# Designing an antibody against a cold-shock protein

The target was a cold-shock protein, a member of a family of small β-barrels that bind single-stranded nucleic acids. The site considered here was an aromatic-rich face of the barrel and its neighbouring loops.

Target sequence: MATGTVKWFNAEKGFGFIAPDDGSADVFAHYSAIASSGYKSLDENQKVEFEVTQGPKGPQAENIRAL

Starting antibody Fv: VH: QVQLVQSGAEVKKPGSSVKVSCKAFGGNSKAYLFSWVRQAPGQGLEWMGRILEFFEIKNYAQKFQGRVTLIADKSTNTAYMELSSLRSEDTAVYYCAGDFVTSKRDVEDIWGQGTMVTVSS VL: DIQMTQSPSSLSASVGDRVTITCRASQGIGNLLAWYQQKPEKAPKSLIYAGSKLESGVPSRFSGSGSGTDFTLTISSLQPEDFATYYCQQSGYDQATFGGGTKVEIK

Here is the predicted structure of the unmutated complex.
Amino acid sequence: MATGTVKWFNAEKGFGFIAPDDGSADVFAHYSAIASSGYKSLDENQKVEFEVTQGPKGPQAENIRAL
Amino acid sequence: QVQLVQSGAEVKKPGSSVKVSCKAFGGNSKAYLFSWVRQAPGQGLEWMGRILEFFEIKNYAQKFQGRVTLIADKSTNTAYMELSSLRSEDTAVYYCAGDFVTSKRDVEDIWGQGTMVTVSS
Amino acid sequence: DIQMTQSPSSLSASVGDRVTITCRASQGIGNLLAWYQQKPEKAPKSLIYAGSKLESGVPSRFSGSGSGTDFTLTISSLQPEDFATYYCQQSGYDQATFGGGTKVEIK
């Protein structure tokens, strides 16, 4: 599990990026990885926890939860 | 500077299929998703669907569900839209739009030049 | 399905006029509303996203307002290059719908 801050998320496009707390590279966040029951979105500067996996365009987040 | 280049105009018979390509050129930027929009002559814009290149997650307008297929080829940075069971009312200019990450906060939409598809008997 | 009702369908105005175009969603869409400009024989150009945020390079005379169901595009001082058709679009990650368009003609 990693923690970080949502850098930005475009709710219309369904993706954005998370800046990890450890200063590693920004992590891609897709709406399908958000652990919520409603409209899946994130807010800029929101604190989150997540798992990091390697995707085709670099690191990506899974199981994104609000902290 | 990124550009989207679409395949050339096509003339099709009713009942056939068409496959339009949309290739990204230039820079180090890569599209994160491709959207498809069409416009019949003299008419407004109509959203058809989109594909997220990373996951090949596809969303289609209800009107086109079952007839449209979106494809992304990561190795060539090319998106395709295939529309089957063509009818005369499918005559339109078909546009692709790619969404590219800007340096700071959001995505930038880049549009292709459009592809005229004419369906006539 | 979310329907977008755009009005007026056309308008005619002089250079320097304030122009207002409205768009109404059949249900609440928060601020998930974009505005596009299209000139004849050209691809659409994005102007505004998230209801009110200007795209890079868009002149400040363009502004968007509204939330929920009622949205407005305003051109504070119409310029000759603003002759075009304008579309609103409700969009989320899983679907989108364009309004019917508003043709702006310059007298």
């Amino acid at each position: 599990m990693a923690t970080g801050t949502v850098k930005w998320f475009n709710a219309e496009k369904g993706f954005g990026f998370i800046a990890p707390d450890d200063g590693s590279a920004d992590v891609f966040a897709h709406y399908s990885a958000i652990a919520s029951s409603g409209y899946k979105s994130l807010d800029e500067n929101q604190k989150v926890e997540f798992e990091v996996t390697q995707g085709p365009k670099g690191p990506q987040a899974e199981n994104i939860r609000a902290l | 500077q990124v550009q989207l280049v679409q395949s050339g105009a096509e003339v099709k018979k009713p009942g056939s299929s068409v496959k339009v390509s949309c290739k990204a050129f230039g820079g180090n930027s890569k599209a994160y998703l491709f959207s498809w929009v069409r416009q019949a002559p003299g008419q407004g814009l109509e959203w058809m669907g989109r594909i997220l290149e990373f996951f090949e997650i596809k969303n289609y307008a209800q009107k086109f569900q079952g007839r449209v297929t979106l494809i992304a080829d990561k190795s060539t940075n090319t998106a395709y839209m295939e529309l089957s069971s063509l009818r005369s009312e499918d005559t339109a200019v078909y546009y692709c739009a790619g969404d590219f990450v800007t340096s700071k906060r959001d995505v930038e939409d880049i549009w292709g030049q459009g592809t005229m598809v004419t369906v006539s008997s | 399905d979310i329907q977008m009702t755009q009005s007026p369908s056309s308008l005619s105005a002089s250079v320097g006029d304030r122009v207002t175009i409205t768009c109404r969603a059949s249900q609440g869409i928060g601020n998930l509303l974009a505005w596009y400009q299209q000139k004849p024989e050209k691809a659409p150009k994005s102007l505004i996203y998230a209801g009110s945020k200007l795209e890079s390079g868009v002149p400040s005379r363009f502004s968007g307002s509204g939330s929920g169901t009622d949205f407005t595009l305003t051109i504070s001082s119409l310029q000759p290059e603003d002759f075009a058709t304008y579309y609103c679009q409700q969009s989320g990650y899983d679907q989108a719908t364009f309004g019917g368009g508003t043709k702006v003609e310059i007298k």

All structures and outcomes below were computed, not measured. Residues are numbered sequentially along each chain, without a standard antibody scheme. Each mutant was made from, and compared with, the best design so far, called the incumbent. The first incumbent was the starting Fv, which had no reliably modelled position on the target.

## Mutant 1

The heavy chain received Ala31Asp and Leu33Ser in CDR-H1 and Arg105Trp in CDR-H3, none with known contacts to lose. The combination was predicted to diminish binding. Its placement remained uncertain, so no contact could explain why.

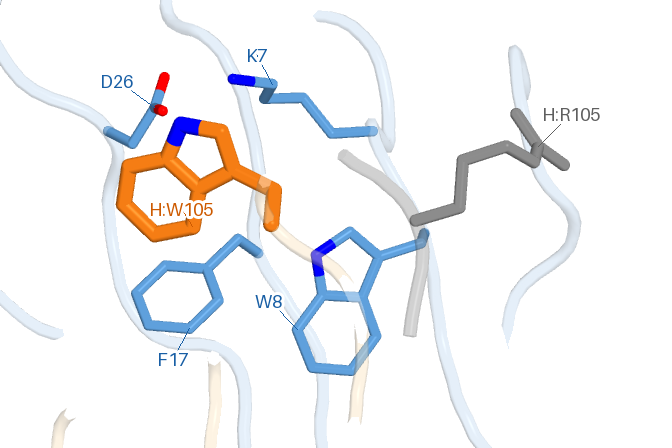
Heavy Arg105Trp near target Lys7, Trp8, Phe17 and Asp26, with the old binder laid onto the new pose (old side chain gray, new orange, target blue). In every panel, a dashed line is a polar contact in that particular model; only those that persist from model to model count as bonds in the text.

## Mutant 2

Light Leu33Gln and Ala34Tyr altered adjacent CDR-L1 residues with no established partners. Predicted binding diminished, and no dependable pose emerged. These positions usually face inward, so added polarity and bulk may have disturbed the antibody itself.

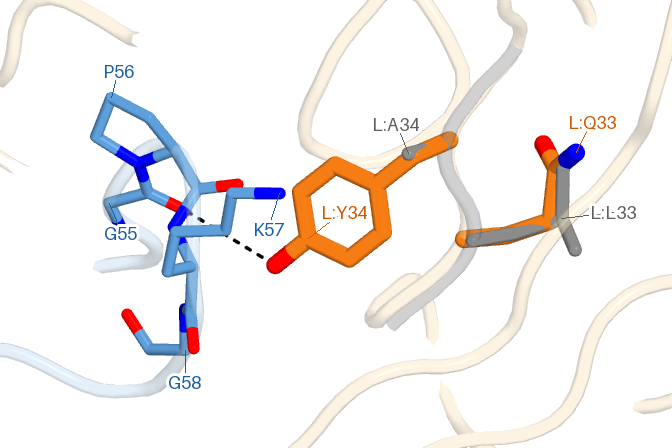
Light Leu33Gln and Ala34Tyr near target Pro56 and Lys57, with the old binder laid onto the new pose.

## Mutant 3

New aromatic side chains came from heavy Arg50Trp and Phe54Tyr in CDR-H2 and light Leu32Phe in CDR-L1, where the original contacts were unknown. This set was predicted to diminish binding. The Fv still had no settled orientation from which to infer a cause.

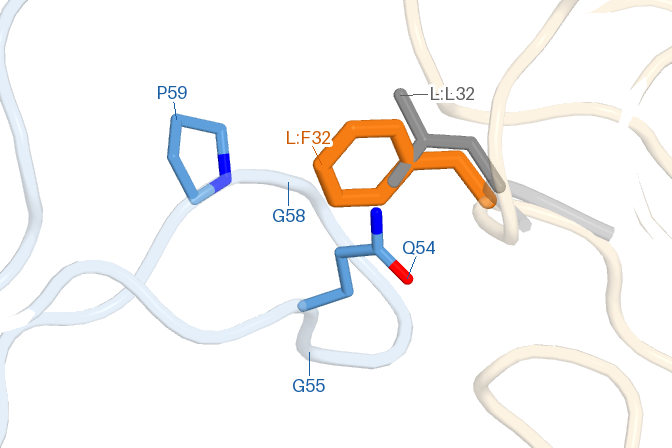
Light Leu32Phe near target Gln54, Gly55 and Pro59, with the old binder laid onto the new pose.

## Mutant 4

Heavy Ala31Trp enlarged a CDR-H1 residue and heavy Phe55Val shrank one in CDR-H2; neither had a defined partner. Predicted binding was essentially unchanged. The complex stayed unresolved, and the incumbent was kept.

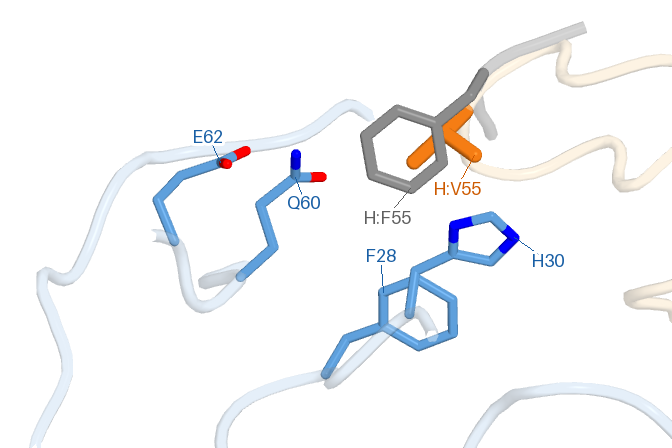
Heavy Phe55Val with target Phe28, His30 and Gln60.

## Mutant 5

Heavy Asp99Pro removed a charge from CDR-H3, and light Tyr93Phe removed a hydroxyl from CDR-L3, both at positions without assignable contacts. The pair was expected to diminish binding. Proline restricts a loop's backbone, but without a trustworthy pose the cause remained open.

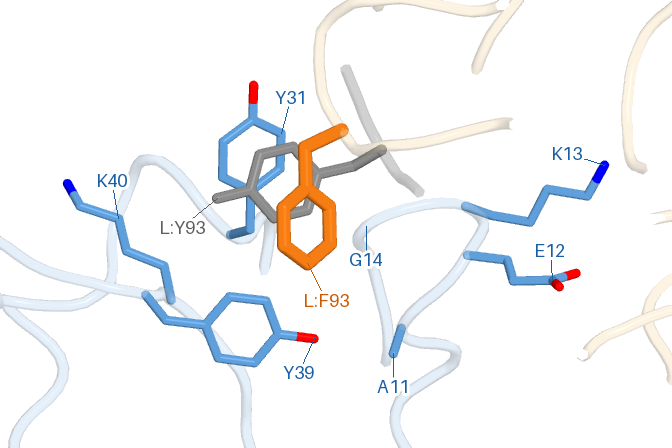
Light Tyr93Phe with target Glu12, Tyr31, Tyr39 and Lys40.

## Mutant 6

Heavy Arg50Ser in CDR-H2 accompanied light Tyr49Phe in the framework and light Ser91Arg in CDR-L3. What the old residues touched was unknown. The prediction was for diminished binding, with no credible interface to account for it.

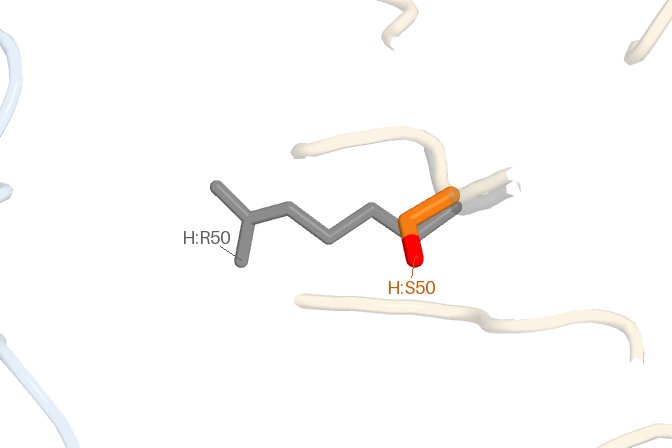
Heavy Arg50Ser, with the old binder laid onto the new pose and no target residue close enough to draw.

## Mutant 7

Heavy Lys104Asp reversed a charge in CDR-H3, while heavy Val107Leu lengthened a nearby hydrophobic side chain. Neither original residue had identifiable contacts. The replacements were predicted to boost binding, and this mutant became the incumbent.

A defined pose now appeared. Heavy Asp104 lay against target Lys7 and hydrogen-bonded through its backbone to target Trp8. Heavy Leu107 packed against target Trp8, Asn10, Lys13 and Phe15. Removing a positive charge near a lysine and extending toward exposed rings could both have helped, but their effects were not separated.

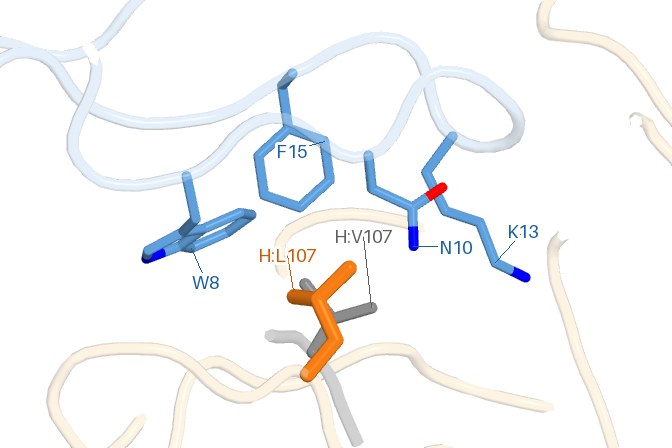
Heavy Val107Leu with target Trp8, Asn10, Lys13 and Phe15.

## Mutant 8

The heavy chain took Tyr32Phe in CDR-H1, Leu52His in CDR-H2 and Asp99Gln in CDR-H3. Tyr32 had rested on target Phe15, Phe17 and Phe28, Leu52 had touched target His30, and Asp99 had formed a salt bridge with target Lys13. Together the changes were predicted to diminish binding.

The pose became uncertain again. Neutral glutamine cannot sustain a salt bridge, which offered one plausible cause, although the other replacements also altered packing residues.

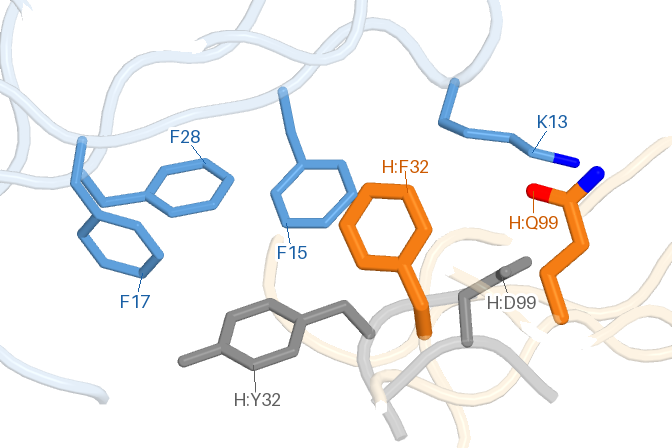
Heavy Tyr32Phe and Asp99Gln with target Lys13, Phe15, Phe17 and Phe28.

## Mutant 9

Heavy Phe54Leu, heavy Phe100Leu and light Tyr49Ser each removed a ring. Heavy Phe54 had contacted target Phe28 and Lys57, heavy Phe100 had no consistent partner, and light Tyr49 had grazed target Glu12. Predicted binding received a boost, and all these replacements were carried forward.

Heavy Leu54 kept the contact with target Lys57, while heavy Leu100 and light Ser49 only brushed target Phe15 and Glu12, respectively. Elsewhere in the heavy chain, Leu52 reached target Phe28, and Val101 moved from target Trp8 to Phe15 and Phe28. Heavy Glu53 lost its salt bridge to target Lys57, and heavy Phe55 left target His30. The smaller side chains may have let their neighbours settle onto the target's phenylalanines.

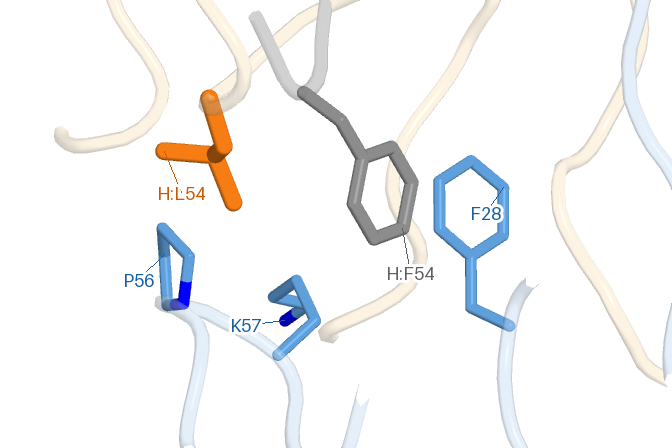
Heavy Phe54Leu with target Phe28, Pro56 and Lys57.

## Mutant 10

Heavy Ser103Asn and Arg105Asp were combined with light Tyr93Asn. The backbone of heavy Ser103 had hydrogen-bonded to target Lys7 and Trp8, with the residue nestled against target Phe17 and Asp26; heavy Arg105 had skimmed Trp8. Light Tyr93 had packed on target Tyr31, Tyr39 and Lys40 and hydrogen-bonded to Glu12, Tyr39 and Lys40. This mutant was predicted to diminish binding.

Heavy Asn103 held no lasting contact. Heavy Asp105 formed a salt bridge with target Lys7 but approached the like-charged target Asp26. Light Asn93 preserved most of the tyrosine's partners. Losing the serine's anchorage plausibly outweighed the new charge pair.

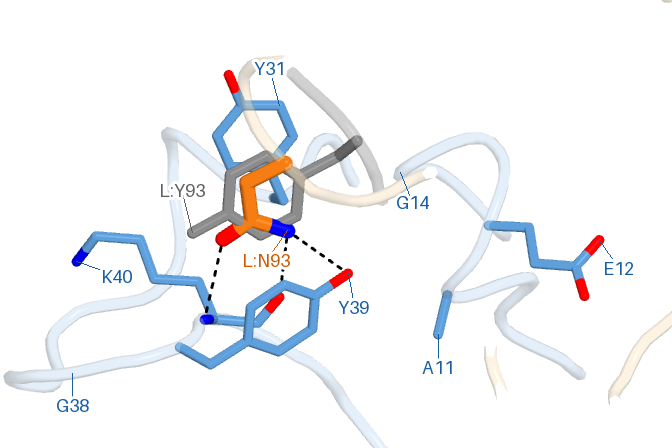
Light Tyr93Asn with target Glu12, Tyr31, Tyr39 and Lys40.

## Mutant 11

Light Tyr93Asn was next paired with heavy Thr102Gly in CDR-H3. The tyrosine had the contacts just described, and the threonine had lightly touched target Trp8 and Phe17. Binding was predicted to diminish.

Heavy Gly102 retained the faint contacts, and light Asn93 hydrogen-bonded to target Tyr31, Tyr39 and Lys40, though no longer to Glu12. Glycine may have loosened CDR-H3, but the contacts gave no clear explanation.

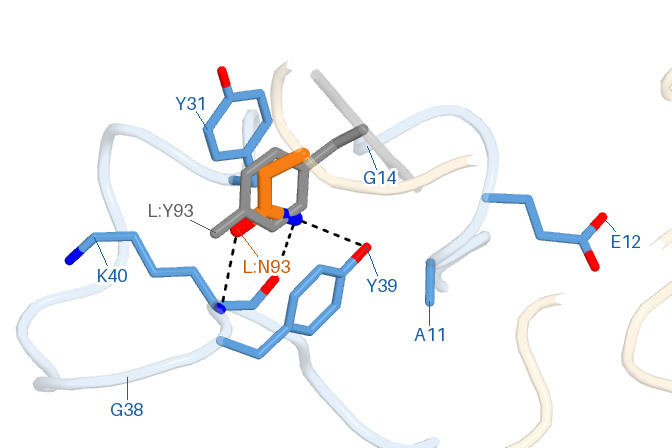
Light Tyr93Asn with target Tyr31, Gly38, Tyr39 and Lys40.

## Mutant 12

Heavy Ser103Thr added a methyl group to the residue held against target Lys7, Trp8, Phe17 and Asp26. It came with heavy Arg105Asp, at the margin of target Trp8. The model predicted diminished binding.

Heavy Thr103 kept the backbone hydrogen bonds but lost touch with target Asp26, and heavy Asp105 packed on target Trp8 without a salt bridge. Alongside mutant 10, this suggested little spare room at heavy position 103, although both mutants also carried Asp105.

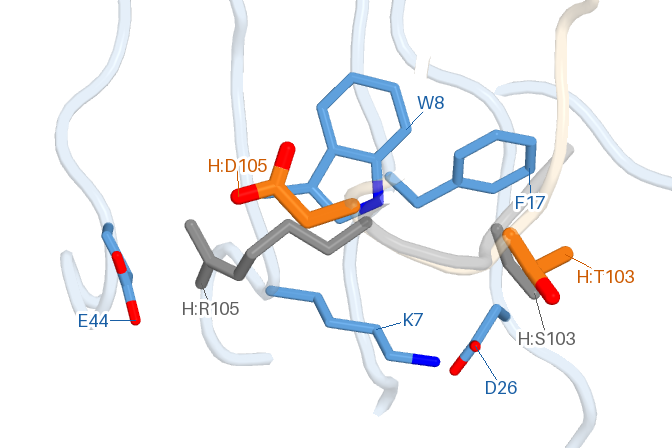
Heavy Ser103Thr and Arg105Asp with target Lys7, Trp8, Phe17 and Asp26.

## Mutant 13

Heavy Arg105Glu reversed the charge at the edge of target Trp8. Light Gly30Tyr placed a ring in CDR-L1, where glycine had made no regular contact. The pair was predicted to boost binding and gave the next incumbent.

Light Tyr30 packed on target Tyr39, whereas heavy Glu105 remained peripheral. Heavy Asp106 now met target Trp8 and Asn10, hydrogen-bonding to the latter, as heavy Leu107 withdrew from Trp8. Either the added aromatic contact or the rearranged CDR-H3 could have supplied the gain.

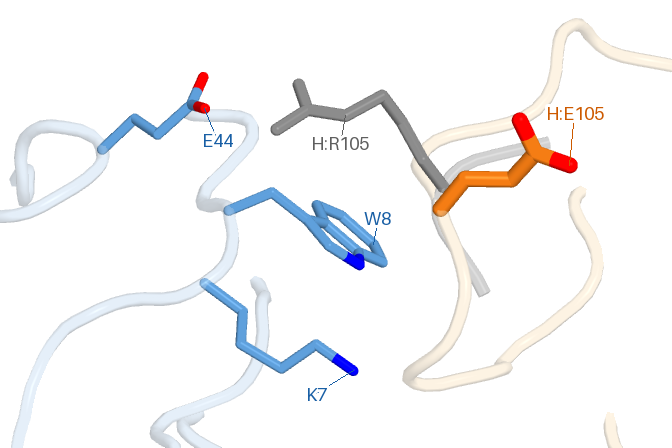
Heavy Arg105Glu with target Lys7, Trp8 and Glu44.

## Mutant 14

Heavy Thr102Gly was combined with light Asp94Tyr in CDR-L3. The threonine had grazed target Trp8 and Phe17, and the aspartate target Tyr31. Predicted binding diminished sharply.

No reliable pose survived. Such faint contacts hardly explained the loss, so the old residues may have mattered more for loop shape.

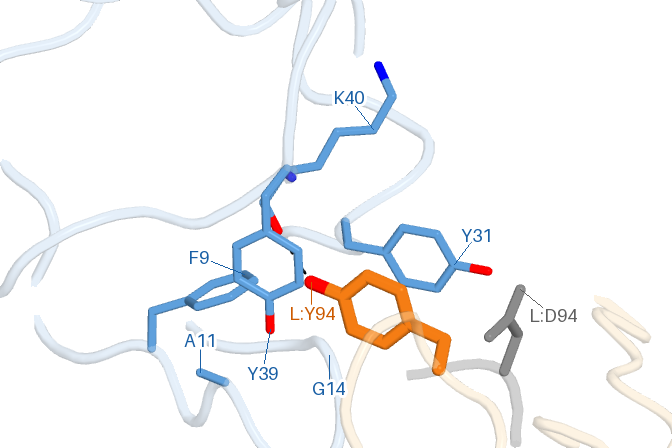
Light Asp94Tyr with target Tyr31, Tyr39 and Lys40.

## Mutant 15

Heavy Ser103Thr was joined by light Ser49Phe. Heavy Ser103 now had a hydrogen bond to target Asp26 besides its earlier contacts, while light Ser49 lay at the fringe of target Glu12. These replacements were predicted to diminish binding greatly.

The Fv lost its defined placement. Crowding at heavy position 103 would fit the earlier results, but threonine had preserved a pose in mutant 12, so the restored light-chain ring may have contributed.

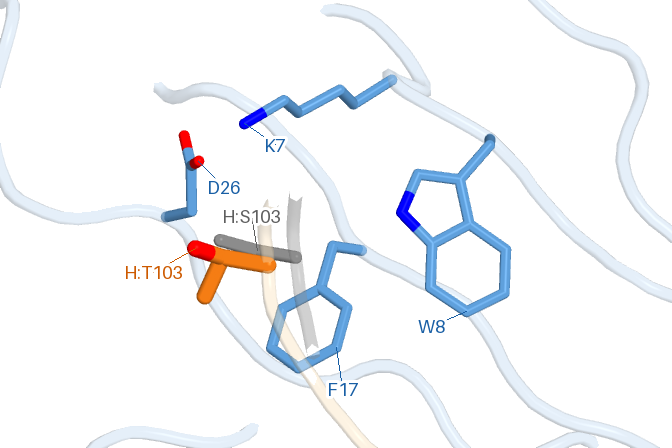
Heavy Ser103Thr with target Lys7, Trp8, Phe17 and Asp26.

## Mutant 16

The light chain received Leu32Val and Tyr93Asn. Leu32 had packed against target Ala11 and Glu12, and in this incumbent Tyr93 touched only target Tyr31 and Lys40. A boost in binding was predicted, and both replacements were retained.

Light Val32 kept the leucine's partners. Light Asn93 packed on target Tyr31, Tyr39 and Lys40, hydrogen-bonding through its own backbone to Tyr31 and also to the backbone of Lys40. Light Ser91 exchanged a hydrogen bond to target Glu12 for packing. The compact amide seemed to suit this loop, but Asn93 had also appeared in mutants 10 and 11, so any benefit probably depended on its companions.

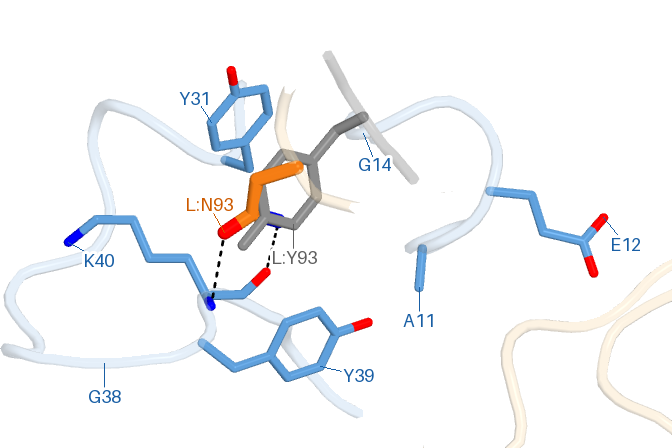
Light Tyr93Asn with target Tyr31, Tyr39 and Lys40.

## Mutant 17

Heavy Tyr32Phe and Phe55Gln were made with light Asp94Tyr. Heavy Tyr32 no longer had a steady partner, heavy Phe55 packed on target Phe28 and Gln60, and light Asp94 brushed target Tyr31. The set was predicted to diminish binding severely.

Heavy Phe32 made no lasting contact, and heavy Gln55 still touched target Phe28 while hydrogen-bonding to Gln60. Light Tyr94 packed on target Gly14 and Tyr31 and bonded to the backbone of Lys40. Despite further gains nearby, heavy Arg50 and Ser103 lost their hydrogen bonds to target Glu12 and Asp26, and heavy Asp106 left target Trp8. The new contacts may have come at the expense of more valuable ones.

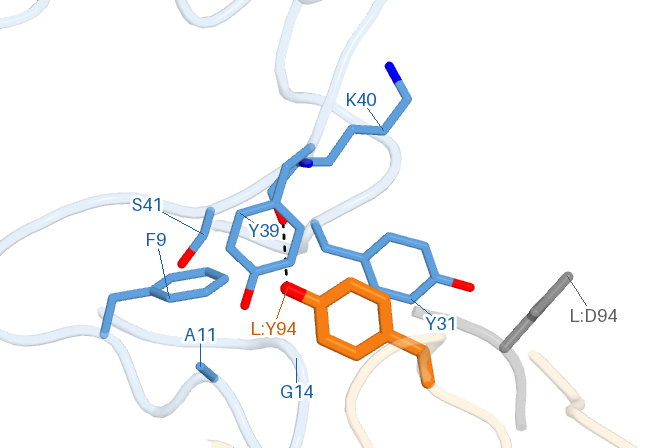
Light Asp94Tyr with target Gly14, Tyr31 and Lys40.

## The resulting design

Mutant 16 was the best overall, with far better predicted binding than the start and an interface modelled with moderate confidence. It carried heavy Phe54Leu, Phe100Leu, Lys104Asp, Arg105Glu and Val107Leu, and light Gly30Tyr, Leu32Val, Tyr49Ser and Tyr93Asn.

Final sequence: VH: QVQLVQSGAEVKKPGSSVKVSCKAFGGNSKAYLFSWVRQAPGQGLEWMGRILELFEIKNYAQKFQGRVTLIADKSTNTAYMELSSLRSEDTAVYYCAGDLVTSDEDLEDIWGQGTMVTVSS VL: DIQMTQSPSSLSASVGDRVTITCRASQGIYNVLAWYQQKPEKAPKSLISAGSKLESGVPSRFSGSGSGTDFTLTISSLQPEDFATYYCQQSGNDQATFGGGTKVEIK

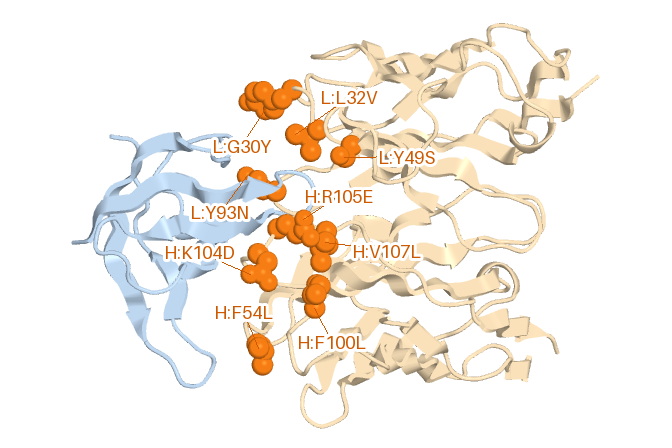
The whole final complex, with the target pale blue, the binder pale orange and side chains differing from the start as orange spheres.

## What the target asked of a binder

The predictions favored hydrophobic cover for target Phe15, Phe17 and Phe28, supplied by heavy Leu33, Leu52, Phe55 and Val101. Target Lys13 was met by acidic heavy Asp99 and Asp106, the latter also engaging target Trp8 and Asn10. Small, polar heavy Ser103 fitted among target Lys7, Trp8 and Asp26, and heavy Arg50 hydrogen-bonded to the backbone of target Glu12. In the light chain, the favored arrangement placed aromatic Tyr30 against target Tyr39, compact Val32 against target Ala11 and Glu12, and polar Asn93 beside target Tyr31 and Lys40.

The predictions disfavored mutants that enlarged heavy Ser103, removed the charge of heavy Asp99, put glycine at heavy position 102 or put tyrosine at light position 94. Because every replacement came with others, these preferences remain inferences from combinations.